# Reading a minibinder's interface with a RelE/ParE toxin

The target is a type II toxin-antitoxin system RelE/ParE family toxin from Paenibacillus.

Target sequence: MAEIIFYYTVKGNSEVDDFLQLLDDKAVCGDMKAEKHLEDIDYTFQRVEDGMPHSRPLRGGLYELRPGRLRILYFRWQGKLVLLTVFQKSTQ

Starting minibinder: DSEFRKAMMKKAGGDYEKMLDLLAKFPEVFAKIMAEMKKTGEAERKGLTPAEAINLGLNRALEIVLSQ

Modelled complex:
Amino acid sequence: MAEIIFYYTVKGNSEVDDFLQLLDDKAVCGDMKAEKHLEDIDYTFQRVEDGMPHSRPLRGGLYELRPGRLRILYFRWQGKLVLLTVFQKSTQ
Amino acid sequence: DSEFRKAMMKKAGGDYEKMLDLLAKFPEVFAKIMAEMKKTGEAERKGLTPAEAINLGLNRALEIVLSQ
């Protein structure tokens, strides 16, 4: 099973963790879009932790998780998935 | 919208493919940093938890990748 690791900068911020917290705060306030994002992320994390195919190799050891319209970039190290950043694909 | 992605994209000149090339350097650079940290016992001397040691290594890897 793979362990997910958030990357925290020297300022103590993790892009992925902060984004998850933002989605959680919005979902608690009834934001249905945030709830959907969280569902997509949770499903994707569960599959990749279980070793199921749910990521895409990009280059040089870099991988992409694709929860819905979101993209999470990561690499593997010693059985861990080190999550670097998250963003939404451009709309339209 | 984040400090990390903004720094990487700025180094890449706004080019997403170049940003991916920069990010792709992290696996090898990070692995070398962690191996050296283990060899010297740095995490033990500083009393770092495993998570703290990993984050220290990641931040060092960022400095190296951004300096290239």

All structures and outcomes here are computed predictions rather than measurements, so real binding may differ.

## The helices facing the toxin

Does the binder mutant Glu3Asn/Arg5Lys/Leu58Lys have a weaker or stronger grip on the target?

Result: Much weaker, by prediction. Binder position 3 loses its hydrogen bond to target Thr9 and salt bridge to Lys11, and position 5 leaves target Thr85 and Phe87. Lys58 still meets target Tyr7 but not Phe75 or Val82, and the binder shifts. A charge probably suits that greasy patch poorly, though any of these mutations could contribute.

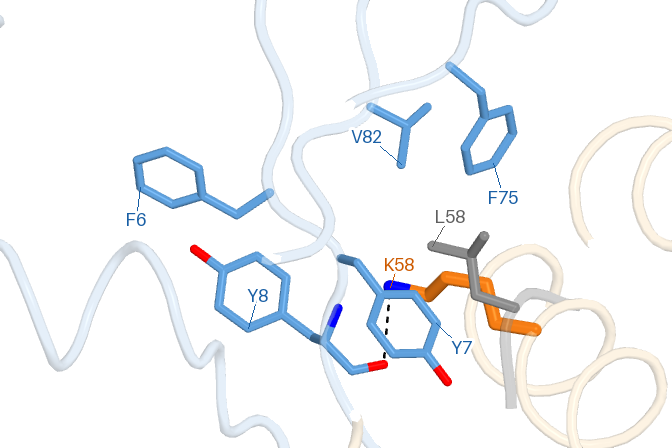
Leu58Lys near target Tyr7, Phe75 and Val82, with the old side chain gray, the new one orange and target residues blue. Throughout, dashed lines are the polar contacts of just the one model drawn; a bond that most other predictions lack is treated as absent in the text.

What effect does Glu17Thr/Ala24Ile have?

Result: Unfavourable, as predicted binding suffers. Both original residues engage target Arg59, Glu17 through a salt bridge and backbone hydrogen bond, Ala24 through packing. Neutral Thr17 makes no lasting contact, and bulkier Ile24 only grazes the arginine.

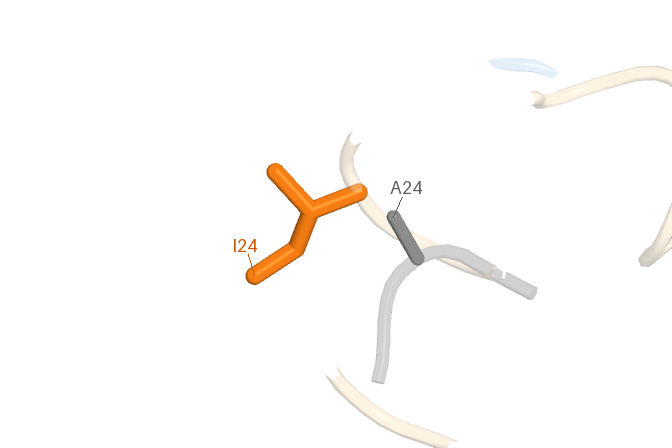
Ala24Ile, with the old binder laid onto the new pose.

Up, down or flat: where does Glu3Tyr/Phe30Ala take binding?

Result: Down, in the prediction. Tyr3 still lies against target Thr9 and Lys11, but without glutamate's hydrogen bond and salt bridge. Little Ala30 loses the phenyl ring's contacts with target Phe75 and Trp77. Either loss could matter.

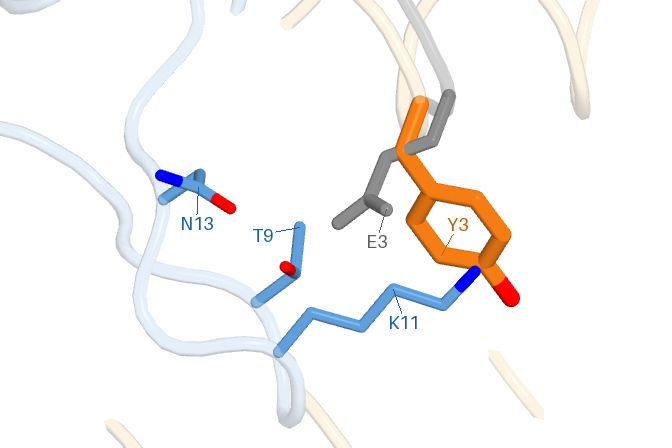
Glu3Tyr beside target Thr9, Lys11 and Asn13.

How does Leu20Gln turn out?

Result: Improved predicted binding, so this mutant replaces the starting design as the current lead. Leucine rests on target Leu58, Arg59 and Leu62, whereas glutamine merely brushes the leucines. The benefit may be indirect: despite losing other contacts, binder Arg5 gains a salt bridge to target Glu15, and binder Glu3 a hydrogen bond to target Asn13.

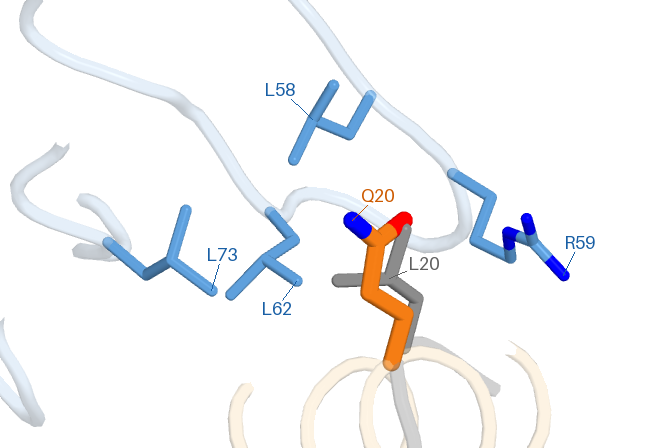
Leu20Gln among target Leu58, Arg59, Leu62 and Leu73.

## The target's aromatic patch

Does Phe30Tyr bind more tightly than the current lead?

Result: No, it is predicted to bind far less tightly. Phe30 sits against target Phe75 and Trp77, but with tyrosine the binder cannot be placed reliably. The added hydroxyl may not fit, though there are no dependable contacts to confirm this.

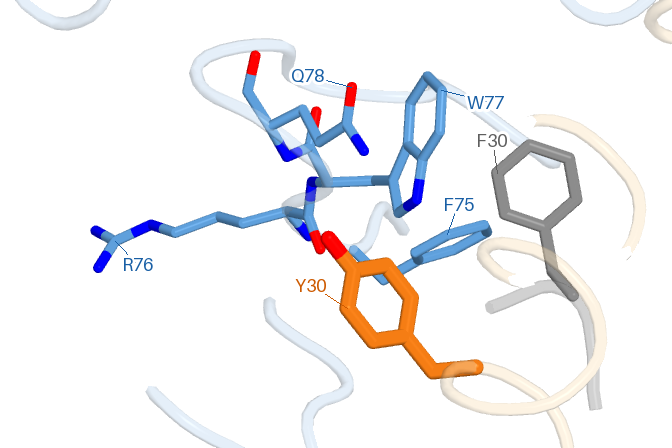
Phe30Tyr laid onto the earlier design's pose, near target Phe75 and Trp77.

What would you expect from Phe30Ile/Leu58Phe/Leu62Lys?

Result: Expect much weaker binding. In the current lead, binder Phe30 and Leu58 together cover target Tyr7, Phe75, Trp77 and Val82, while binder Leu62 skims that tyrosine. Reshaping this surface may spoil the fit, but the mutant has no trustworthy placement to explain the result.

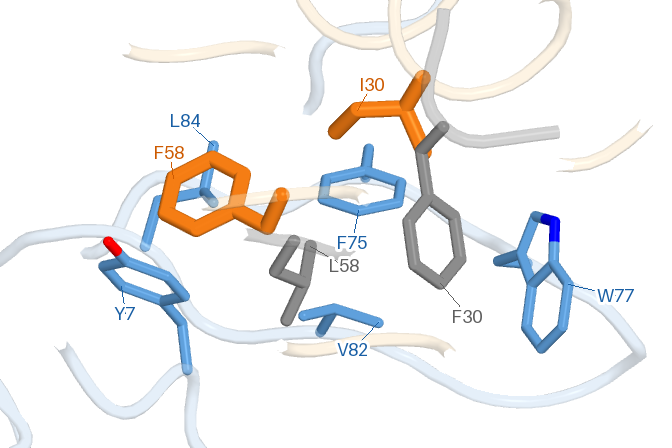
Leu58Phe and Phe30Ile with target Tyr7, Phe75, Trp77 and Val82.

Does Asn55Tyr loosen or tighten the grip?

Result: It greatly loosens the predicted grip. Asn55, on helix 4, hydrogen-bonds to the backbone of target Tyr8. Tyrosine keeps the packing but loses the bond, and binder Glu3 lets go of target Thr9 and Asn13. A compact amide seems better suited to this stretch of backbone than a large ring.

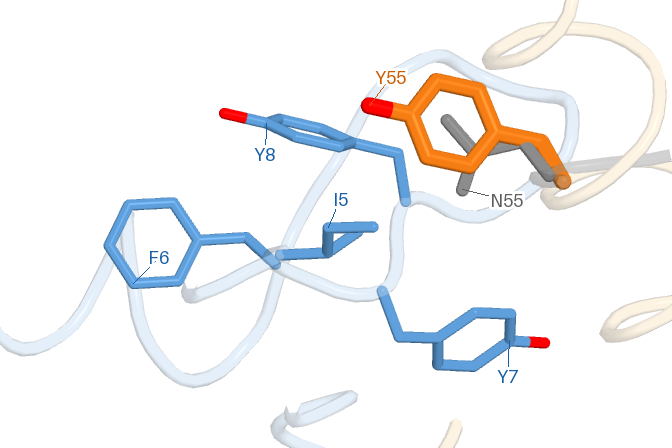
Asn55Tyr beside target Ile5, Phe6, Tyr7 and Tyr8.

## The binder's N-terminus and helix 2

How would you characterise the effect of Ser2Arg?

Result: Unfavourable, with modelled binding reduced. Ser2, in the opening loop, hydrogen-bonds to target Glu15. Arginine could pair with that acid, yet reaches the backbone of target Val86 instead, while binder Arg5 loses its salt bridge to target Glu15. Nearby opposite charges do not always pair.

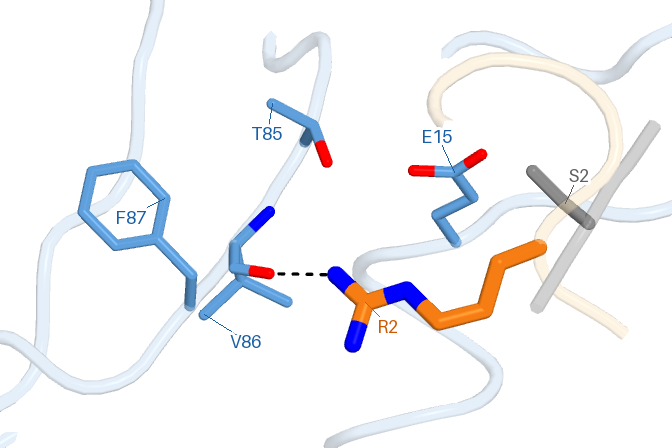
Ser2Arg with target Glu15, Thr85, Val86 and Phe87.

Is binding up, down or flat with Phe26Val?

Result: Up, as computed, and the mutation is carried forward. The smaller helix 2 side chain keeps target Phe75 but gives up Leu84. Elsewhere, binder Arg5 and Met19 gain contact with target Phe87, and binder Tyr16 hydrogen-bonds to target Glu64. Removing the rigid ring may let its neighbours settle.

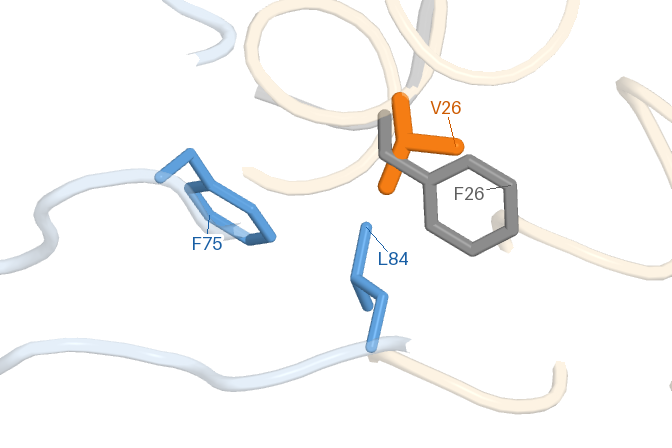
Phe26Val next to target Phe75 and Leu84.

What is the binding outcome of Gln20Leu/Pro27Ile?

Result: Improved in the model, making this the current lead. Restored Leu20 again covers target Leu58, Arg59 and Leu62. Ile27 keeps proline's contact with target Phe75 and trades target Gly61 for Leu62. Since glutamine earlier beat leucine at position 20, Ile27 plausibly helps, adding hydrophobic bulk and a backbone NH within the helix, but it is never tested alone.

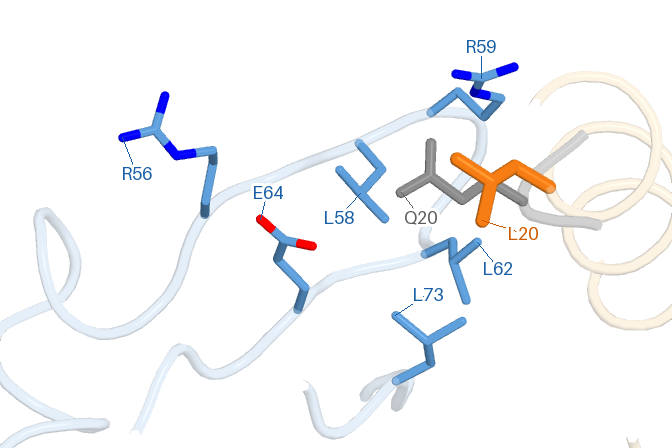
Gln20Leu among target Leu58, Arg59, Leu62 and Leu73.

## Around target Tyr7 and Leu84

Does Ile54Met/Leu58Met hold the target more tightly than the current lead?

Result: No, about as tightly by prediction, and neither mutation is kept. The helix 4 methionines reproduce the old contacts, position 54 with target Trp77 and Val82, position 58 with target Tyr7 and Phe75. Flexible hydrophobic chains appear to be adequate substitutes.

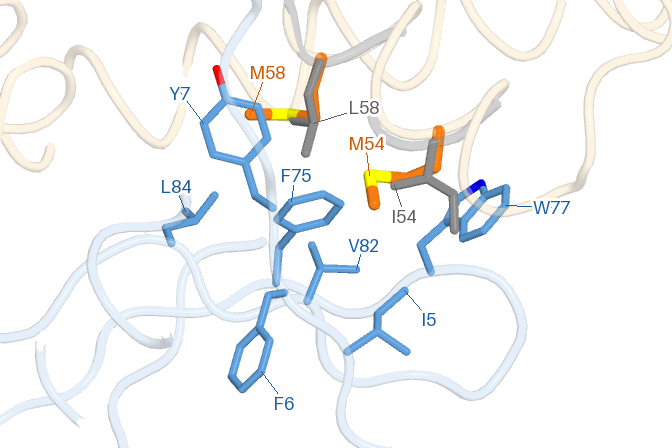
Ile54Met and Leu58Met with target Tyr7, Phe75, Trp77 and Val82.

What should happen with Ser2Met/Phe4Tyr?

Result: Expect weaker binding. Met2 lies more fully against target Glu15 than serine does. Tyr4 keeps target Tyr7 and hydrogen-bonds to target Glu15 and the Leu84 backbone, but sacrifices phenylalanine's packing on target Glu15, Leu84 and Thr85. The new bonds may not repay the lost fit.

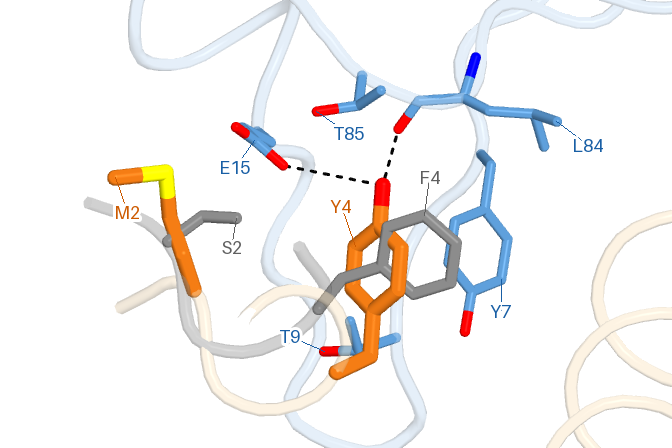
Phe4Tyr and Ser2Met near target Tyr7, Glu15, Leu84 and Thr85.

Does Asp1Asn/Leu23Ile/Val26Met weaken or strengthen the grip?

Result: It strengthens the predicted grip, and all three mutations join the current lead. Where Asp1 has no stable partner, Asn1 hydrogen-bonds to target Asp18 and the Ser14 backbone and rests against target Glu15. Shedding a negative charge probably eases the approach to these acids. Ile23 preserves contact with target Leu62, and Met26 reaches target Leu84, whereas Val26 by now touches nothing consistently. The credit cannot be assigned to one mutation.

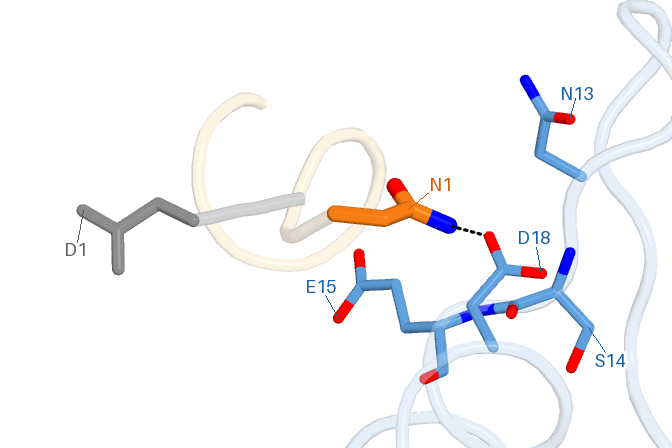
Asp1Asn near target Ser14, Glu15 and Asp18, with the old binder laid onto the new pose.

## Helix 1 and its partner helices

What does Glu3Arg/Leu20Tyr/Asn59Trp do to binding?

Result: The predicted effect is strongly unfavourable. Arg3 loses glutamate's contacts with target Thr9 and Lys11, perhaps repelled by the lysine. Trp59 retains its packing but lacks asparagine's hydrogen bond to target Tyr7, and binder Asn1 loses contacts too. Tyr20 adds target Leu73, apparently too little to compensate.

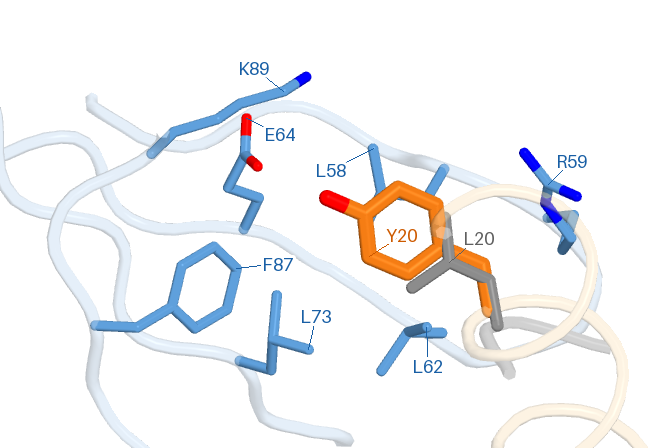
Leu20Tyr among target Leu58, Arg59, Leu62 and Leu73.

Up, down or flat for Phe4Tyr/Arg5Glu?

Result: Sharply down, in the model. Arg5 hydrogen-bonds to target Thr85 and lies against Phe87; Glu5 loses both and brings a negative charge close to target Glu15. Repulsion is a likely contributor, although position 4 also loses target Thr85 and its backbone bond to target Glu15.

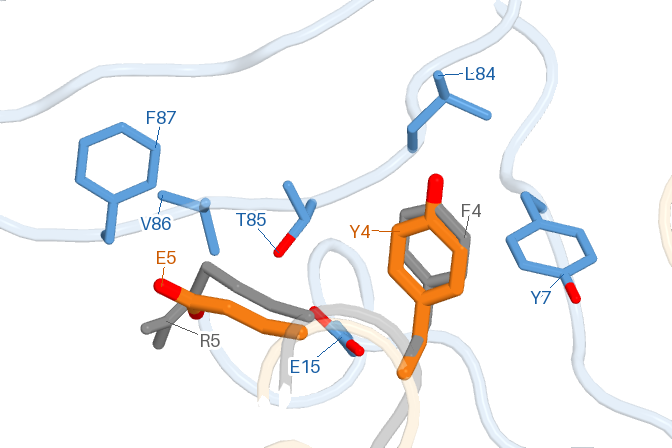
Phe4Tyr and Arg5Glu with target Tyr7, Glu15, Thr85 and Phe87.

How does binding fare with Arg5Ala/Phe30Asp?

Result: Essentially unchanged by prediction, so the current lead stays. Ala5 keeps the backbone hydrogen bond to target Glu15 but loses arginine's hold on target Thr85 and Phe87. Asp30 leaves target Trp77 and scarcely reaches Phe75. Binder Pro50 and Ile54 pick up contacts with those rings, but the contacts do not fully explain such tolerance.

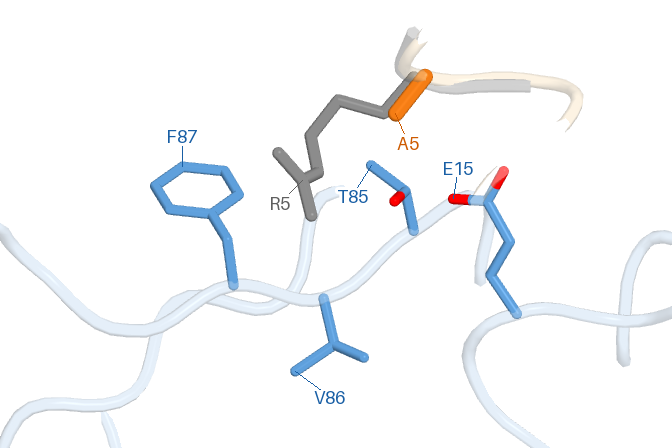
Arg5Ala near target Glu15, Thr85, Val86 and Phe87.

Is Phe4Lys/Met34Trp/Asn55Leu a tighter binder than the current lead?

Result: No, its modelled binding is far looser. Of phenylalanine's partners, Lys4 retains only target Tyr7. Leu55 has no side-chain amide to replace asparagine's bonds to the backbone of target Phe6 and Tyr8. These losses probably outweigh any help from Trp34, which keeps target Trp77 and adds Gln78.

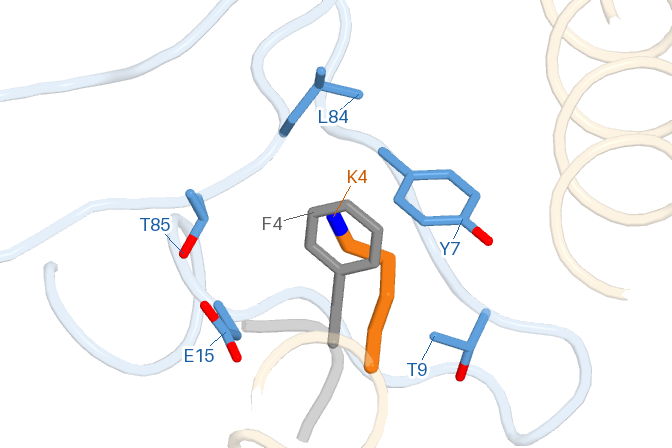
Phe4Lys beside target Tyr7, Glu15, Leu84 and Thr85.

## The whole interface

The best design carries Asp1Asn/Leu23Ile/Phe26Met/Pro27Ile, with position 20 back at leucine, and is predicted to bind far better than the start.

Final sequence: NSEFRKAMMKKAGGDYEKMLDLIAKMIEVFAKIMAEMKKTGEAERKGLTPAEAINLGLNRALEIVLSQ

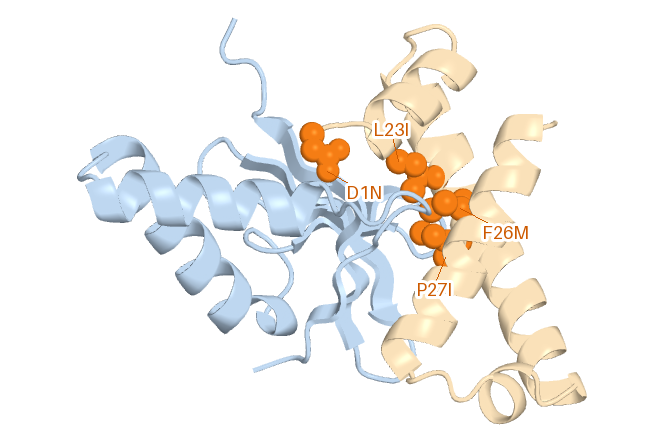
The final complex, with the target pale blue, the binder pale orange and side chains that differ from the start as orange spheres.

At the binder's N-terminus, the predictions favour neutral, polar Asn1 beside target Glu15 and Asp18, Glu3 facing target Thr9 and Lys11, and Phe4 against target Tyr7 and Leu84. Mutants with tyrosine or lysine at position 4, or glutamate at 5, fare worse, though always alongside other mutations. Arginine at 2 is disfavoured on its own.

Along helix 2, they favour keeping acidic Glu17 and Asp21 beside target Arg59, with nonaromatic hydrophobic residues at 23, 26 and 27 against target Leu62, Phe75 and Leu84. Position 20 accepts leucine or glutamine. At 30, phenylalanine is the safer choice and tyrosine one to avoid, although a mutant with aspartate holds level.

On helix 4, they favour leucine, isoleucine or methionine-like chains across 54 and 58, and small amides at 55 and 59 that hydrogen-bond to the target around Tyr7 and Tyr8. The predictions argue against lysine or a ring at binder position 58, and against trading those amides, especially Asn55, for bulk.